Designing a nanobody against a penicillin-binding C-terminal domain-containing protein

The target was a penicillin-binding C-terminal domain-containing protein from a plant metagenome.

Target sequence, possibly one domain of the protein: MILSEPRADFLEKGIVYLPFRVENMTILPLYAEIHGKDVTALRPKIGHLHVRVDGNAWSWIHAQTDPIYFSTLPPGVHQVSLELADAAHTVIETQTITLVVP

Starting nanobody, numbered sequentially and not by an antibody scheme: QVQLVESGGGLVQAGGSLRLSCAASGRTSSIYQMGWFRQAPGKERESVAAIYWSSGTTHYADSVKGRFTISRDNSKNTVYLQMNSLKPEDTAVYYCAADSEDHYSGRGGPQYWGQGTQVTVSS

The predicted pose of the binder on its target:
């Protein structure tokens, strides 16, 4: 998983806009709970991201190739964790970035 | 649609324990995450604990790590929150929450909420 720099102009407004790439996995909204466990055996491998902010217990799914996009973070220092997961939500890789909202 | 029903709240002395339960019903087959939030008077609702349904992976707020345990019953679409070593600061309305994969794909709070159950910890 390869992250580009977040757009600074959006971050000044508390908006996260974070482009990313995944090379060895296809990002699609296919899940074992809906499509059965056999979806994890597909090749190329199917997966998605879990987005977690500031160490919250709760996360949400980003199952598109579009940049990570959400608002609004209050001013201050924030951490955004991106968890690359397979169709059964097993985490394969985690990257955490620190953002400063002016 | 998914319905969530909490139970197990109440009054307990500091140092005590409570176990909350949340039963999910309705269209539960696509639920991928369930968890607990809490809201104390005059404060924003905060995430407390979450569990991913398929993997069983858990996450906790720092303020409850080592004291609270989230678990699930695989066959009953039910999650539990075991709360040990309770402190007056844990006093809040506790809400069960769930997300499903067929209705949710972005930032925001959980898709489904229970009615809440009051937990009061006296000193």
């Amino acid at each position: 998983m390869i992250l580009s720099e977040p757009r600074a102009d959006f971050l000044e407004k508390g908006i996260v806009y974070l482009p990313f790439r995944v090379e060895n996995m296809t990002i699609l909204p296919l899940y074992a709970e809906i499509h059965g466990k056999d979806v994890t055996a597909l090749r190329p491998k199917i997966g998605h991201l879990h987005v977690r902010v500031d160490g919250n217990a709760w996360s949400w799914i980003h199952a598109q190739t579009d940049p990570i996009y959400f608002s609004t973070l209050p001013p201050g220092v924030h951490q955004v964790s991106l968890e690359l997961a397979d169709a059964a939500h097993t985490v394969i890789e985690t990257q955490t970035i620190t953002l400063v909202v002016p | 649609q998914v319905q969530l029903v909490e139970s197990g709240g109440g009054l307990v002395q500091a140092g005590g324990s409570l176990r909350l339960s949340c039963a999910a019903s309705g269209r539960t087959s696509s639920i991928y995450q369930m968890g607990w939030f809490r809201q104390a008077p005059g404060k924003e609702r905060e995430s407390v604990a979450a569990i991913y349904w398929s993997s069983g992976t858990t996450h906790y707020a720092d303020s409850v790590k080592g004291r609270f345990t989230i678990s699930r019953d695989n066959s009953k679409n039910t999650v539990y929150l075991q709360m040990n070593s309770l402190k007056p600061e844990d006093t809040a309305v506790y809400y069960c929450a769930a997300d499903s994969e067929d209705h949710y794909s972005g930032r925001g709070g959980p898709q489904y909420w229970g009615q809440g159950t009051q937990v009061t910890v006296s000193s």

None of these binders was made or tested, and all structures and binding outcomes were computed predictions.

The first variant, G35H+S55Q+A98S, was far less likely to bind than the starting design, by the model. The binder's Gly35 and Ala98 had only grazed target Trp58, while its Ser55 lay at the edge of target Ala88, His89 and Thr90. The variant could not be placed reliably on the target. Larger side chains may have crowded the space around Trp58, but no single change could be blamed.

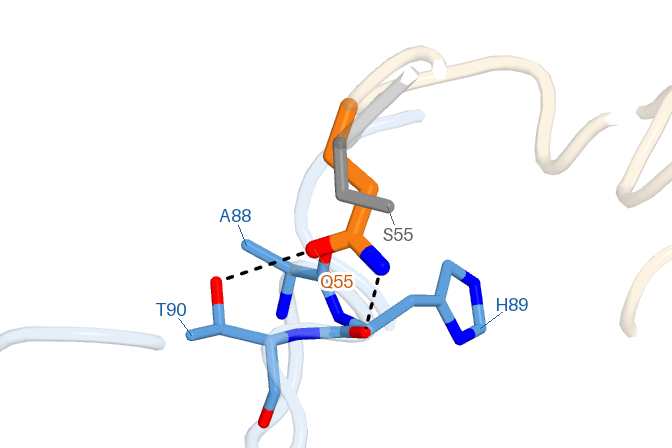
S55Q near target Ala88, His89 and Thr90, with the old side chain gray, the new one orange and target residues blue. The close-ups each come from a single predicted structure, whose polar contacts are dashed; the text goes by what most predictions agree on, which may be fewer bonds.

P110A was predicted to be tolerated, and the starting design remained the running best. Proline and alanine at this CDR3 position both rested against target Trp58, which also picked up contact with binder Ser47 and a hydrogen bond from the backbone of binder Gly109. The proline ring seemed dispensable.

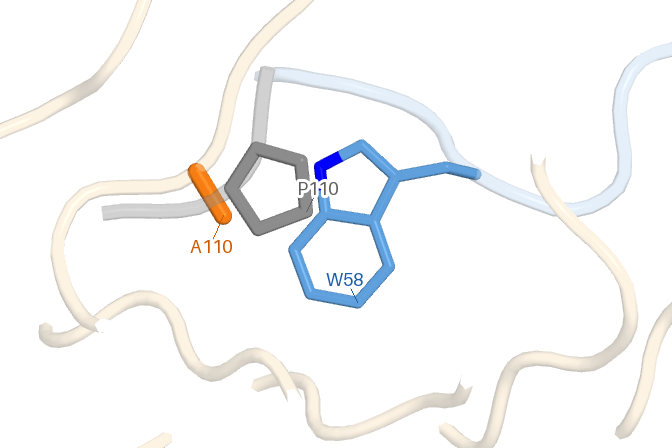
P110A beside target Trp58.

Y32K+G35S+D99K underperformed badly in silico and was dropped. The binder's Tyr32, in CDR1, had leaned on target Ile61 and His89, and its Asp99, in CDR3, on target Trp58, with binder Gly35 close by. No dependable complex emerged afterward. Two lysines may have been hard to accommodate against these largely nonpolar surfaces.

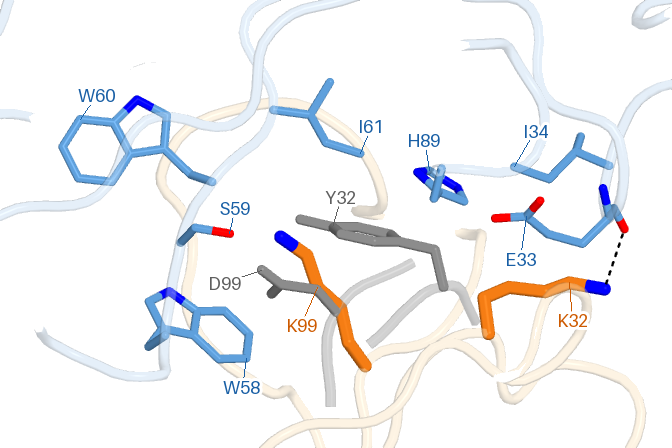
Y32K and D99K with target Trp58, Ile61, His89 and their neighbors.

D99W was predicted to improve binding and became the running best. Like the aspartate, the binder's new Trp99 lay against target Trp58, and an aromatic ring was plausibly a better partner for that indole than a carboxylate, which prefers water. Binder Ala97 and Pro110 lost contact with Trp58, while Ser54 and Ser55 in CDR2 settled against target Ala88 and His89, respectively.

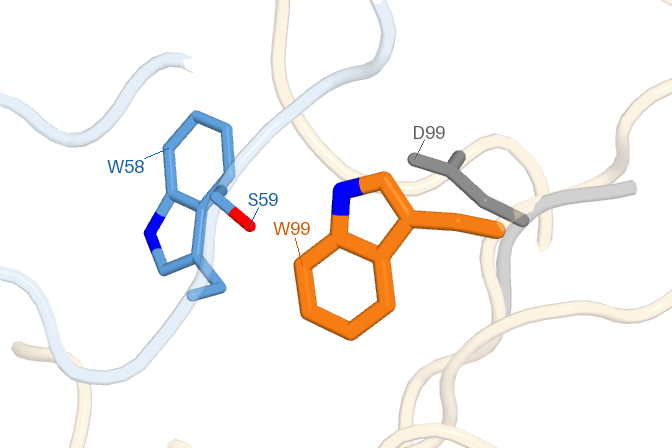
D99W beside target Trp58 and Ser59.

S29D+W99Q+E101Y performed about as well as the running best in silico and was not kept. Binder position 29 stayed peripheral, near target Ile34, and Gln99 still met target Trp58. In CDR3, Tyr101 removed a negative charge beside target Glu33, hydrogen-bonded to that residue and spread over more of the surrounding surface. A gain there may have offset the loss of Trp99, though the effects were not separated.

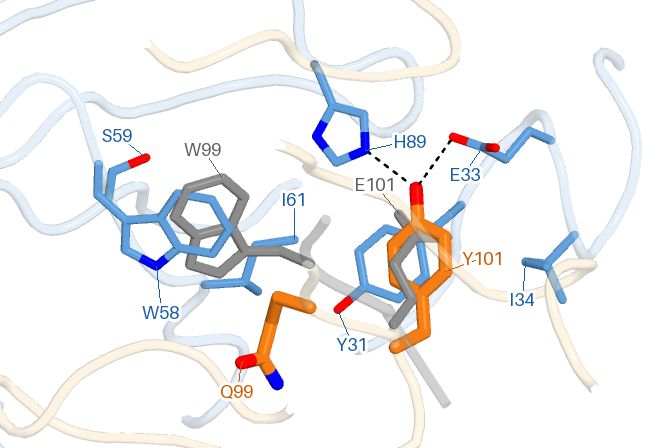
E101Y and W99Q with target Tyr31, Glu33, Ile34, Trp58, Ile61 and His89.

With A50F+H59Y+W99G, the nanobody was expected to be a weaker binder, so the running best stood. Binder Phe50 touched target Ala57 and Trp58, as the alanine had. Binder Tyr59 kept the histidine's hydrogen bond to target Glu83 but lost the one to Arg52, and binder Gly99 hardly reached Trp58. Either loss could have contributed.

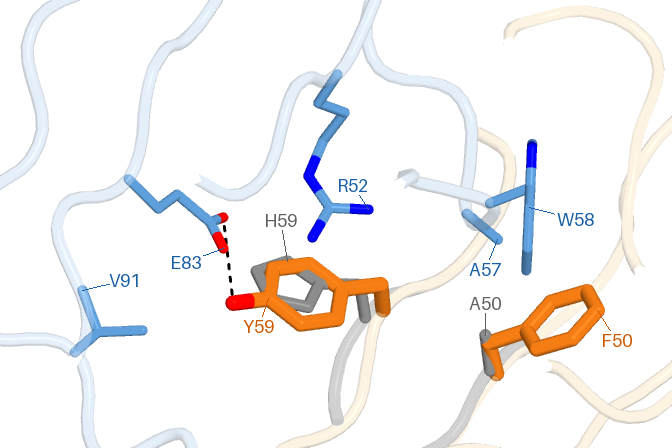
H59Y and A50F with target Arg52, Ala57, Trp58 and Glu83.

S55P+H59F+S105G was predicted to impair binding and was set aside. In CDR2, Pro55 gave up a hydrogen bond to the backbone of target His89, and Phe59 kept its packing but could not hydrogen-bond to target Arg52 or Glu83. Binder Gly105 lost a faint contact with target Ile61. Packing alone apparently did not replace the polar interactions.

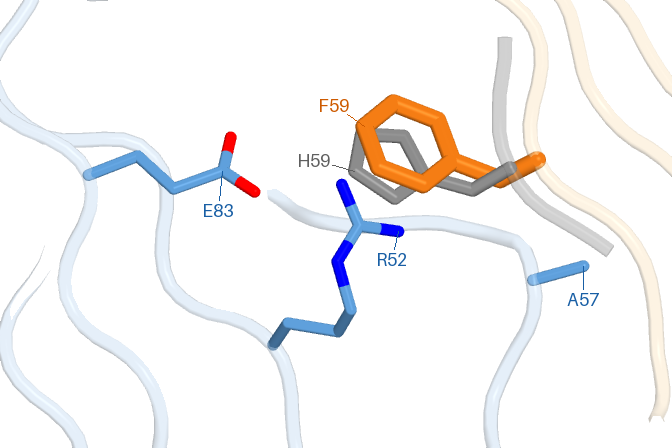
H59F with target Arg52, Ala57 and Glu83.

S54G+S55N+E101N left predicted binding about the same and was not carried forward. Binder Gly54 lost the hydrogen bond to target Glu33, while binder Asn55 added a backbone-to-backbone bond with target Ala88. In CDR3, Asn101 removed the like charge near Glu33 but let go of target Ile34 and His89. Gains and losses may have canceled.

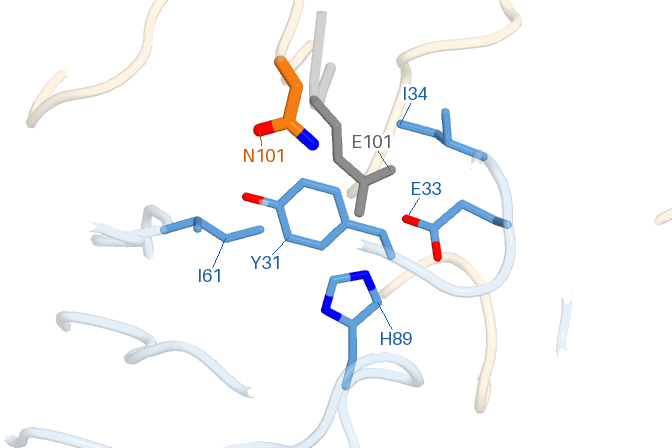
E101N with target Tyr31, Glu33, Ile34, Ile61 and His89.

R107T underperformed the running best in silico and was discarded. Arginine and threonine at this CDR3 position both sat against target Trp60 and Phe70, so the contacts did not explain the decline.

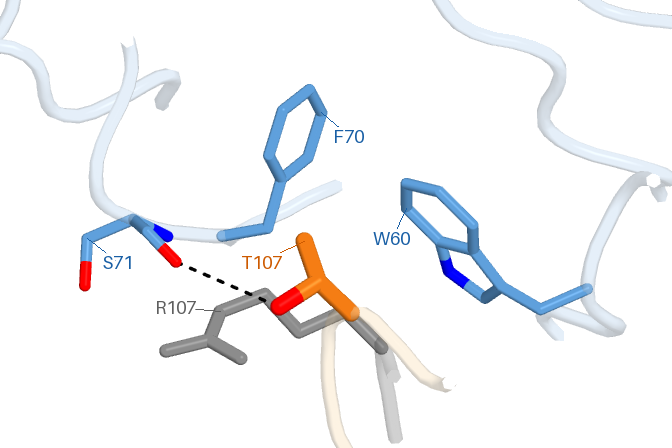
R107T beside target Trp60, Phe70 and Ser71.

Y32D+W99R+E101T was predicted to be damaging and was not kept. Binder Arg99 reached beyond target Trp58 to Trp60, Ile61 and the backbone of Ser59. However, binder Asp32 only skimmed target Ile61 and His89, where the tyrosine had packed, and binder Thr101 held on to target Tyr31 alone. Wider contact at one position did not make a better design overall.

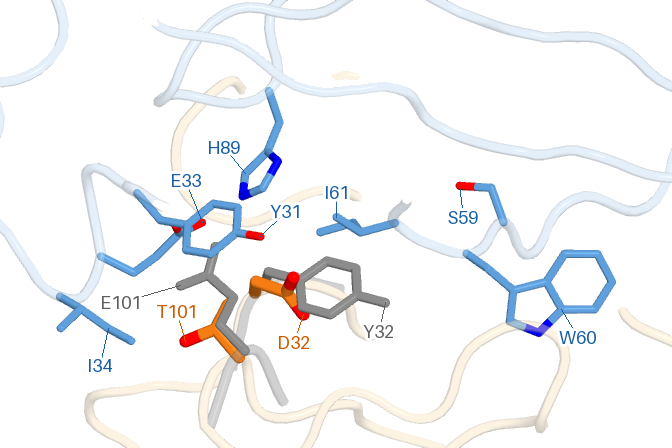
E101T and Y32D with target Tyr31, Glu33, Ile34, Ile61 and His89.

H59V made the nanobody much less likely to bind, by the model, and was rejected. The binder's His59 had hydrogen-bonded to target Arg52 and Glu83 while resting on Arg52 and Ala57. With valine there was no trustworthy arrangement to inspect. Its side chain cannot form hydrogen bonds, which probably suited this charged patch poorly.

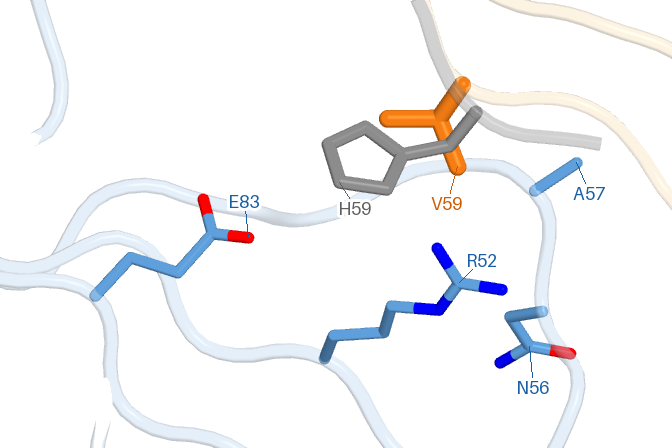
H59V with target Arg52, Asn56, Ala57 and Glu83.

R107P outperformed the running best in silico and was carried forward alongside D99W. The proline lay against target Trp60 and Phe70, as the arginine had, and binder Ser105 gained contact with target Ile61. Since threonine had touched the same aromatic residues and fared worse, simply removing the charge was an unlikely explanation. The proline ring may have fitted them better or steadied the CDR3 loop.

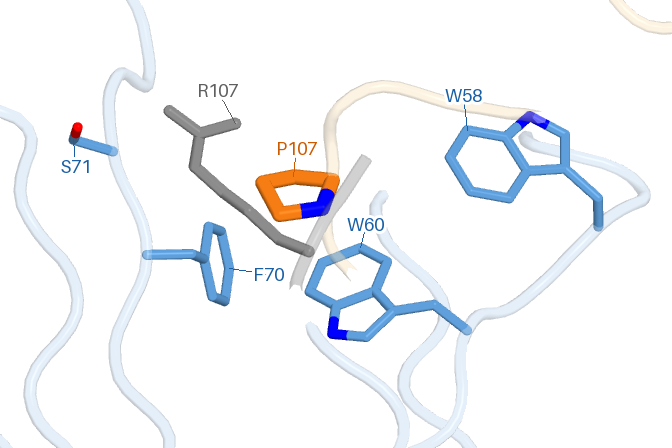
R107P with target Trp58, Trp60, Phe70 and Ser71.

Y32D on its own was expected to give a weaker binder, and the tyrosine stayed. Binder Asp32 still touched target His89 but no longer reached Ile61. A short, charged side chain was presumably a poor cover for that hydrophobic residue, and a hydrogen bond regained between binder His59 and target Glu83 did not compensate.

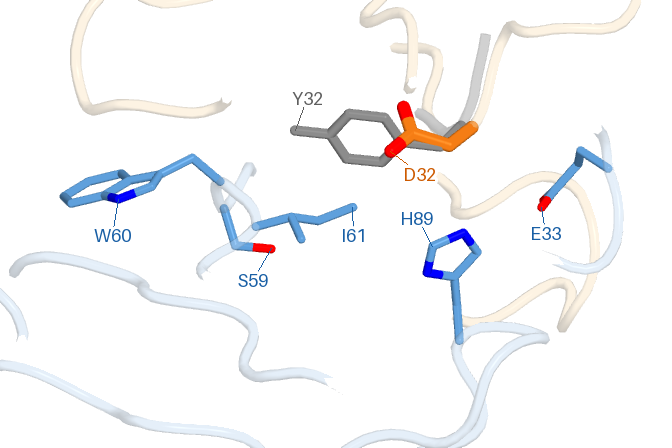
Y32D with target Ile61, His89 and nearby residues.

W53R+E101Y+G108D was predicted to be advantageous, and all three changes joined the running best. Binder Glu101 had sat close to the like charge of target Glu33. Tyr101 hydrogen-bonded to that residue instead, kept the bond to target His89, and extended its packing from target Tyr31, Glu33 and Ile34 to Ile61 and His89. Binder Arg53 only brushed Glu33, like the tryptophan before it, and binder position 108 made no lasting contact either way. Nearby, binder Ser54 switched its hydrogen bond from Glu33 to the backbone of target Ala88. The contacts pointed toward Tyr101, but it was never tried alone, and its earlier combination had been neutral.

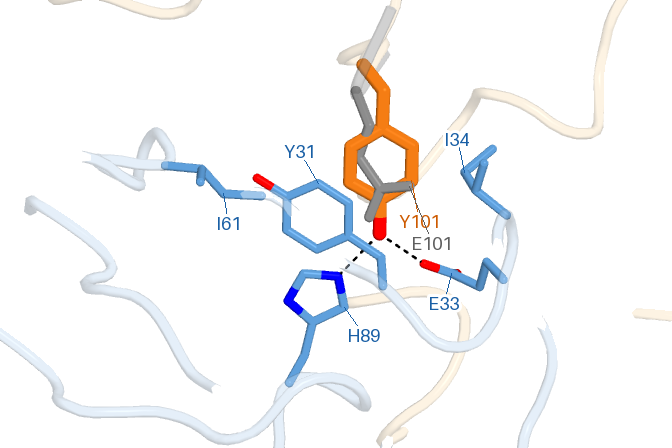
E101Y among target Tyr31, Glu33, Ile34, Ile61 and His89.

H59S was predicted to be tolerated, with no gain to carry forward. The binder's new serine lost the hydrogen bond to target Glu83 and the packing against target Arg52, but still hydrogen-bonded to Arg52 and touched Ala57. Set beside the tyrosine, phenylalanine and valine variants, this suggested that the bond to Arg52 mattered more than side-chain size.

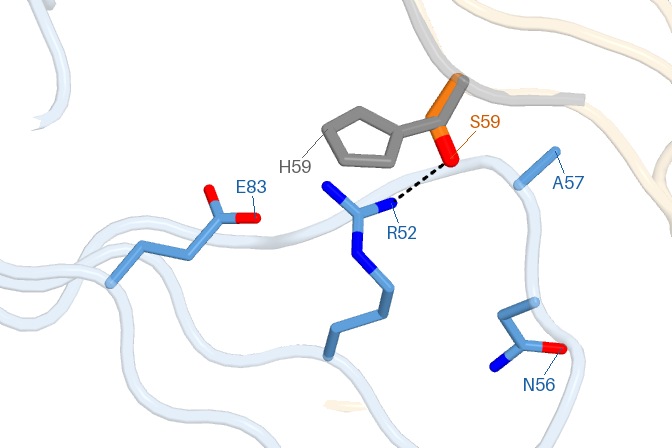
H59S with target Arg52, Asn56, Ala57 and Glu83.

With Y32H, the nanobody was about as likely to bind, by the model, and the running best was unchanged. Binder His32 preserved the contact with target Ile61 that aspartate had lost, so a smaller ring seemed sufficient. Elsewhere, binder Tyr101 slipped off Ile61, and binder Ser105 traded packing against target Trp60 for a hydrogen bond to the Ile61 backbone.

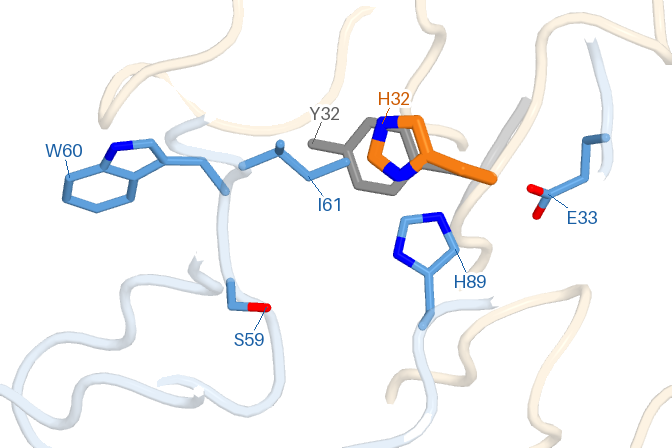
Y32H with target Ile61, His89 and nearby residues.

Y104F made no real difference in silico and was not adopted. Tyr104 in CDR3 had only a glancing contact with target Tyr69, and the phenylalanine had no consistent partner. The hydroxyl appeared to contribute little.

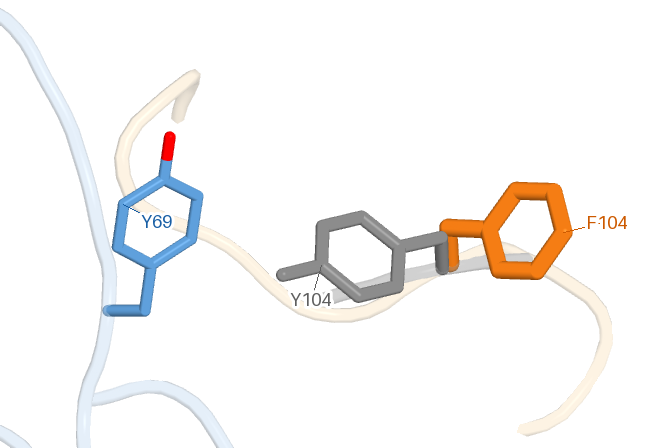
Y104F near target Tyr69.

S105N was predicted to neither improve nor impair binding, so the serine remained. Both side chains at this CDR3 position rested against target Trp60. New hydrogen bonds from binder Ser54 to target Glu33, and between the backbones of binder Ser55 and target Ala88, brought no evident benefit.

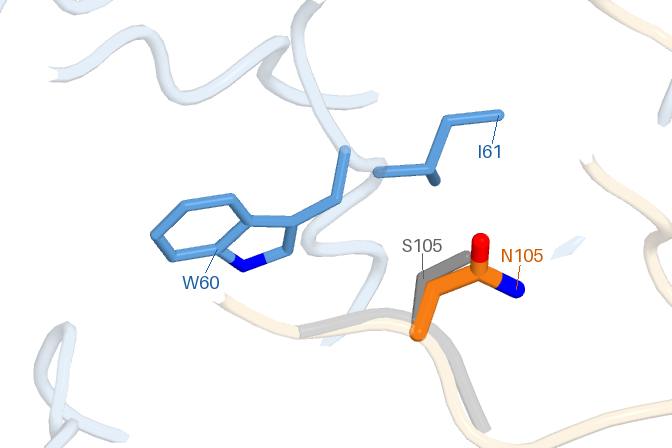
S105N beside target Trp60 and Ile61.

The best design overall carried W53R+D99W+E101Y+R107P+G108D. It was expected to be a much stronger binder than the starting nanobody, and its interface was modelled with confidence.

Final sequence: QVQLVESGGGLVQAGGSLRLSCAASGRTSSIYQMGWFRQAPGKERESVAAIYRSSGTTHYADSVKGRFTISRDNSKNTVYLQMNSLKPEDTAVYYCAAWSYDHYSGPDGPQYWGQGTQVTVSS

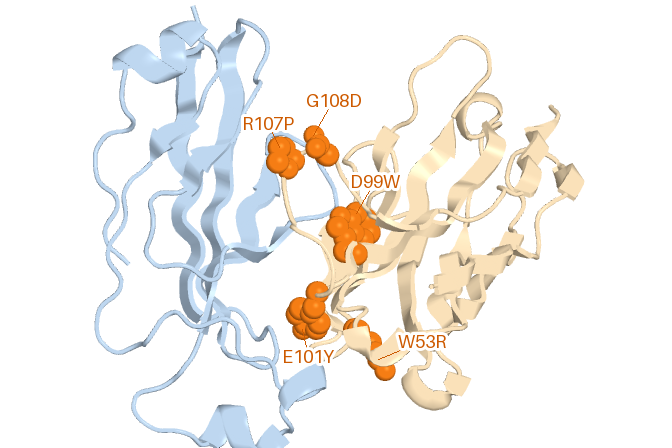
The final complex, with the target pale blue, the binder pale orange and side chains that differ from the start shown as orange spheres.

Taken together, the predictions favored a binder that covered the target's exposed aromatic residues with rings of its own. Target Trp58 was surrounded by binder Gln33, Phe37, Ala50 and Trp99, and tryptophan did better than aspartate at position 99. Against target Trp60 and Phe70, proline at binder position 107 was preferred to arginine, and arginine to threonine. Target Ile61 was served about equally by tyrosine or histidine at binder position 32. Tyrosine at binder position 101 bridged target Glu33 and His89, although its support came only from combined changes.

The predictions also favored well-placed polar groups, most clearly a histidine or serine at binder position 59 that could hydrogen-bond to target Arg52. Binder Gln33 and Tyr52 bonded to target Ser59, and binder Ser47 to the backbone of target Ala57, in both the first and final designs, but these positions were never varied. Binder positions 104, 105 and 110 accepted modest substitutions.

The clearest things to avoid in the binder, by these predictions, were valine at position 59, aspartate at 32 and threonine at 107. With less certainty, because they came only in combinations, the predictions also disfavored phenylalanine or tyrosine at 59, lysine at 32, glycine or a positive charge at 99, and replacing Gly35 beside the target's Trp58.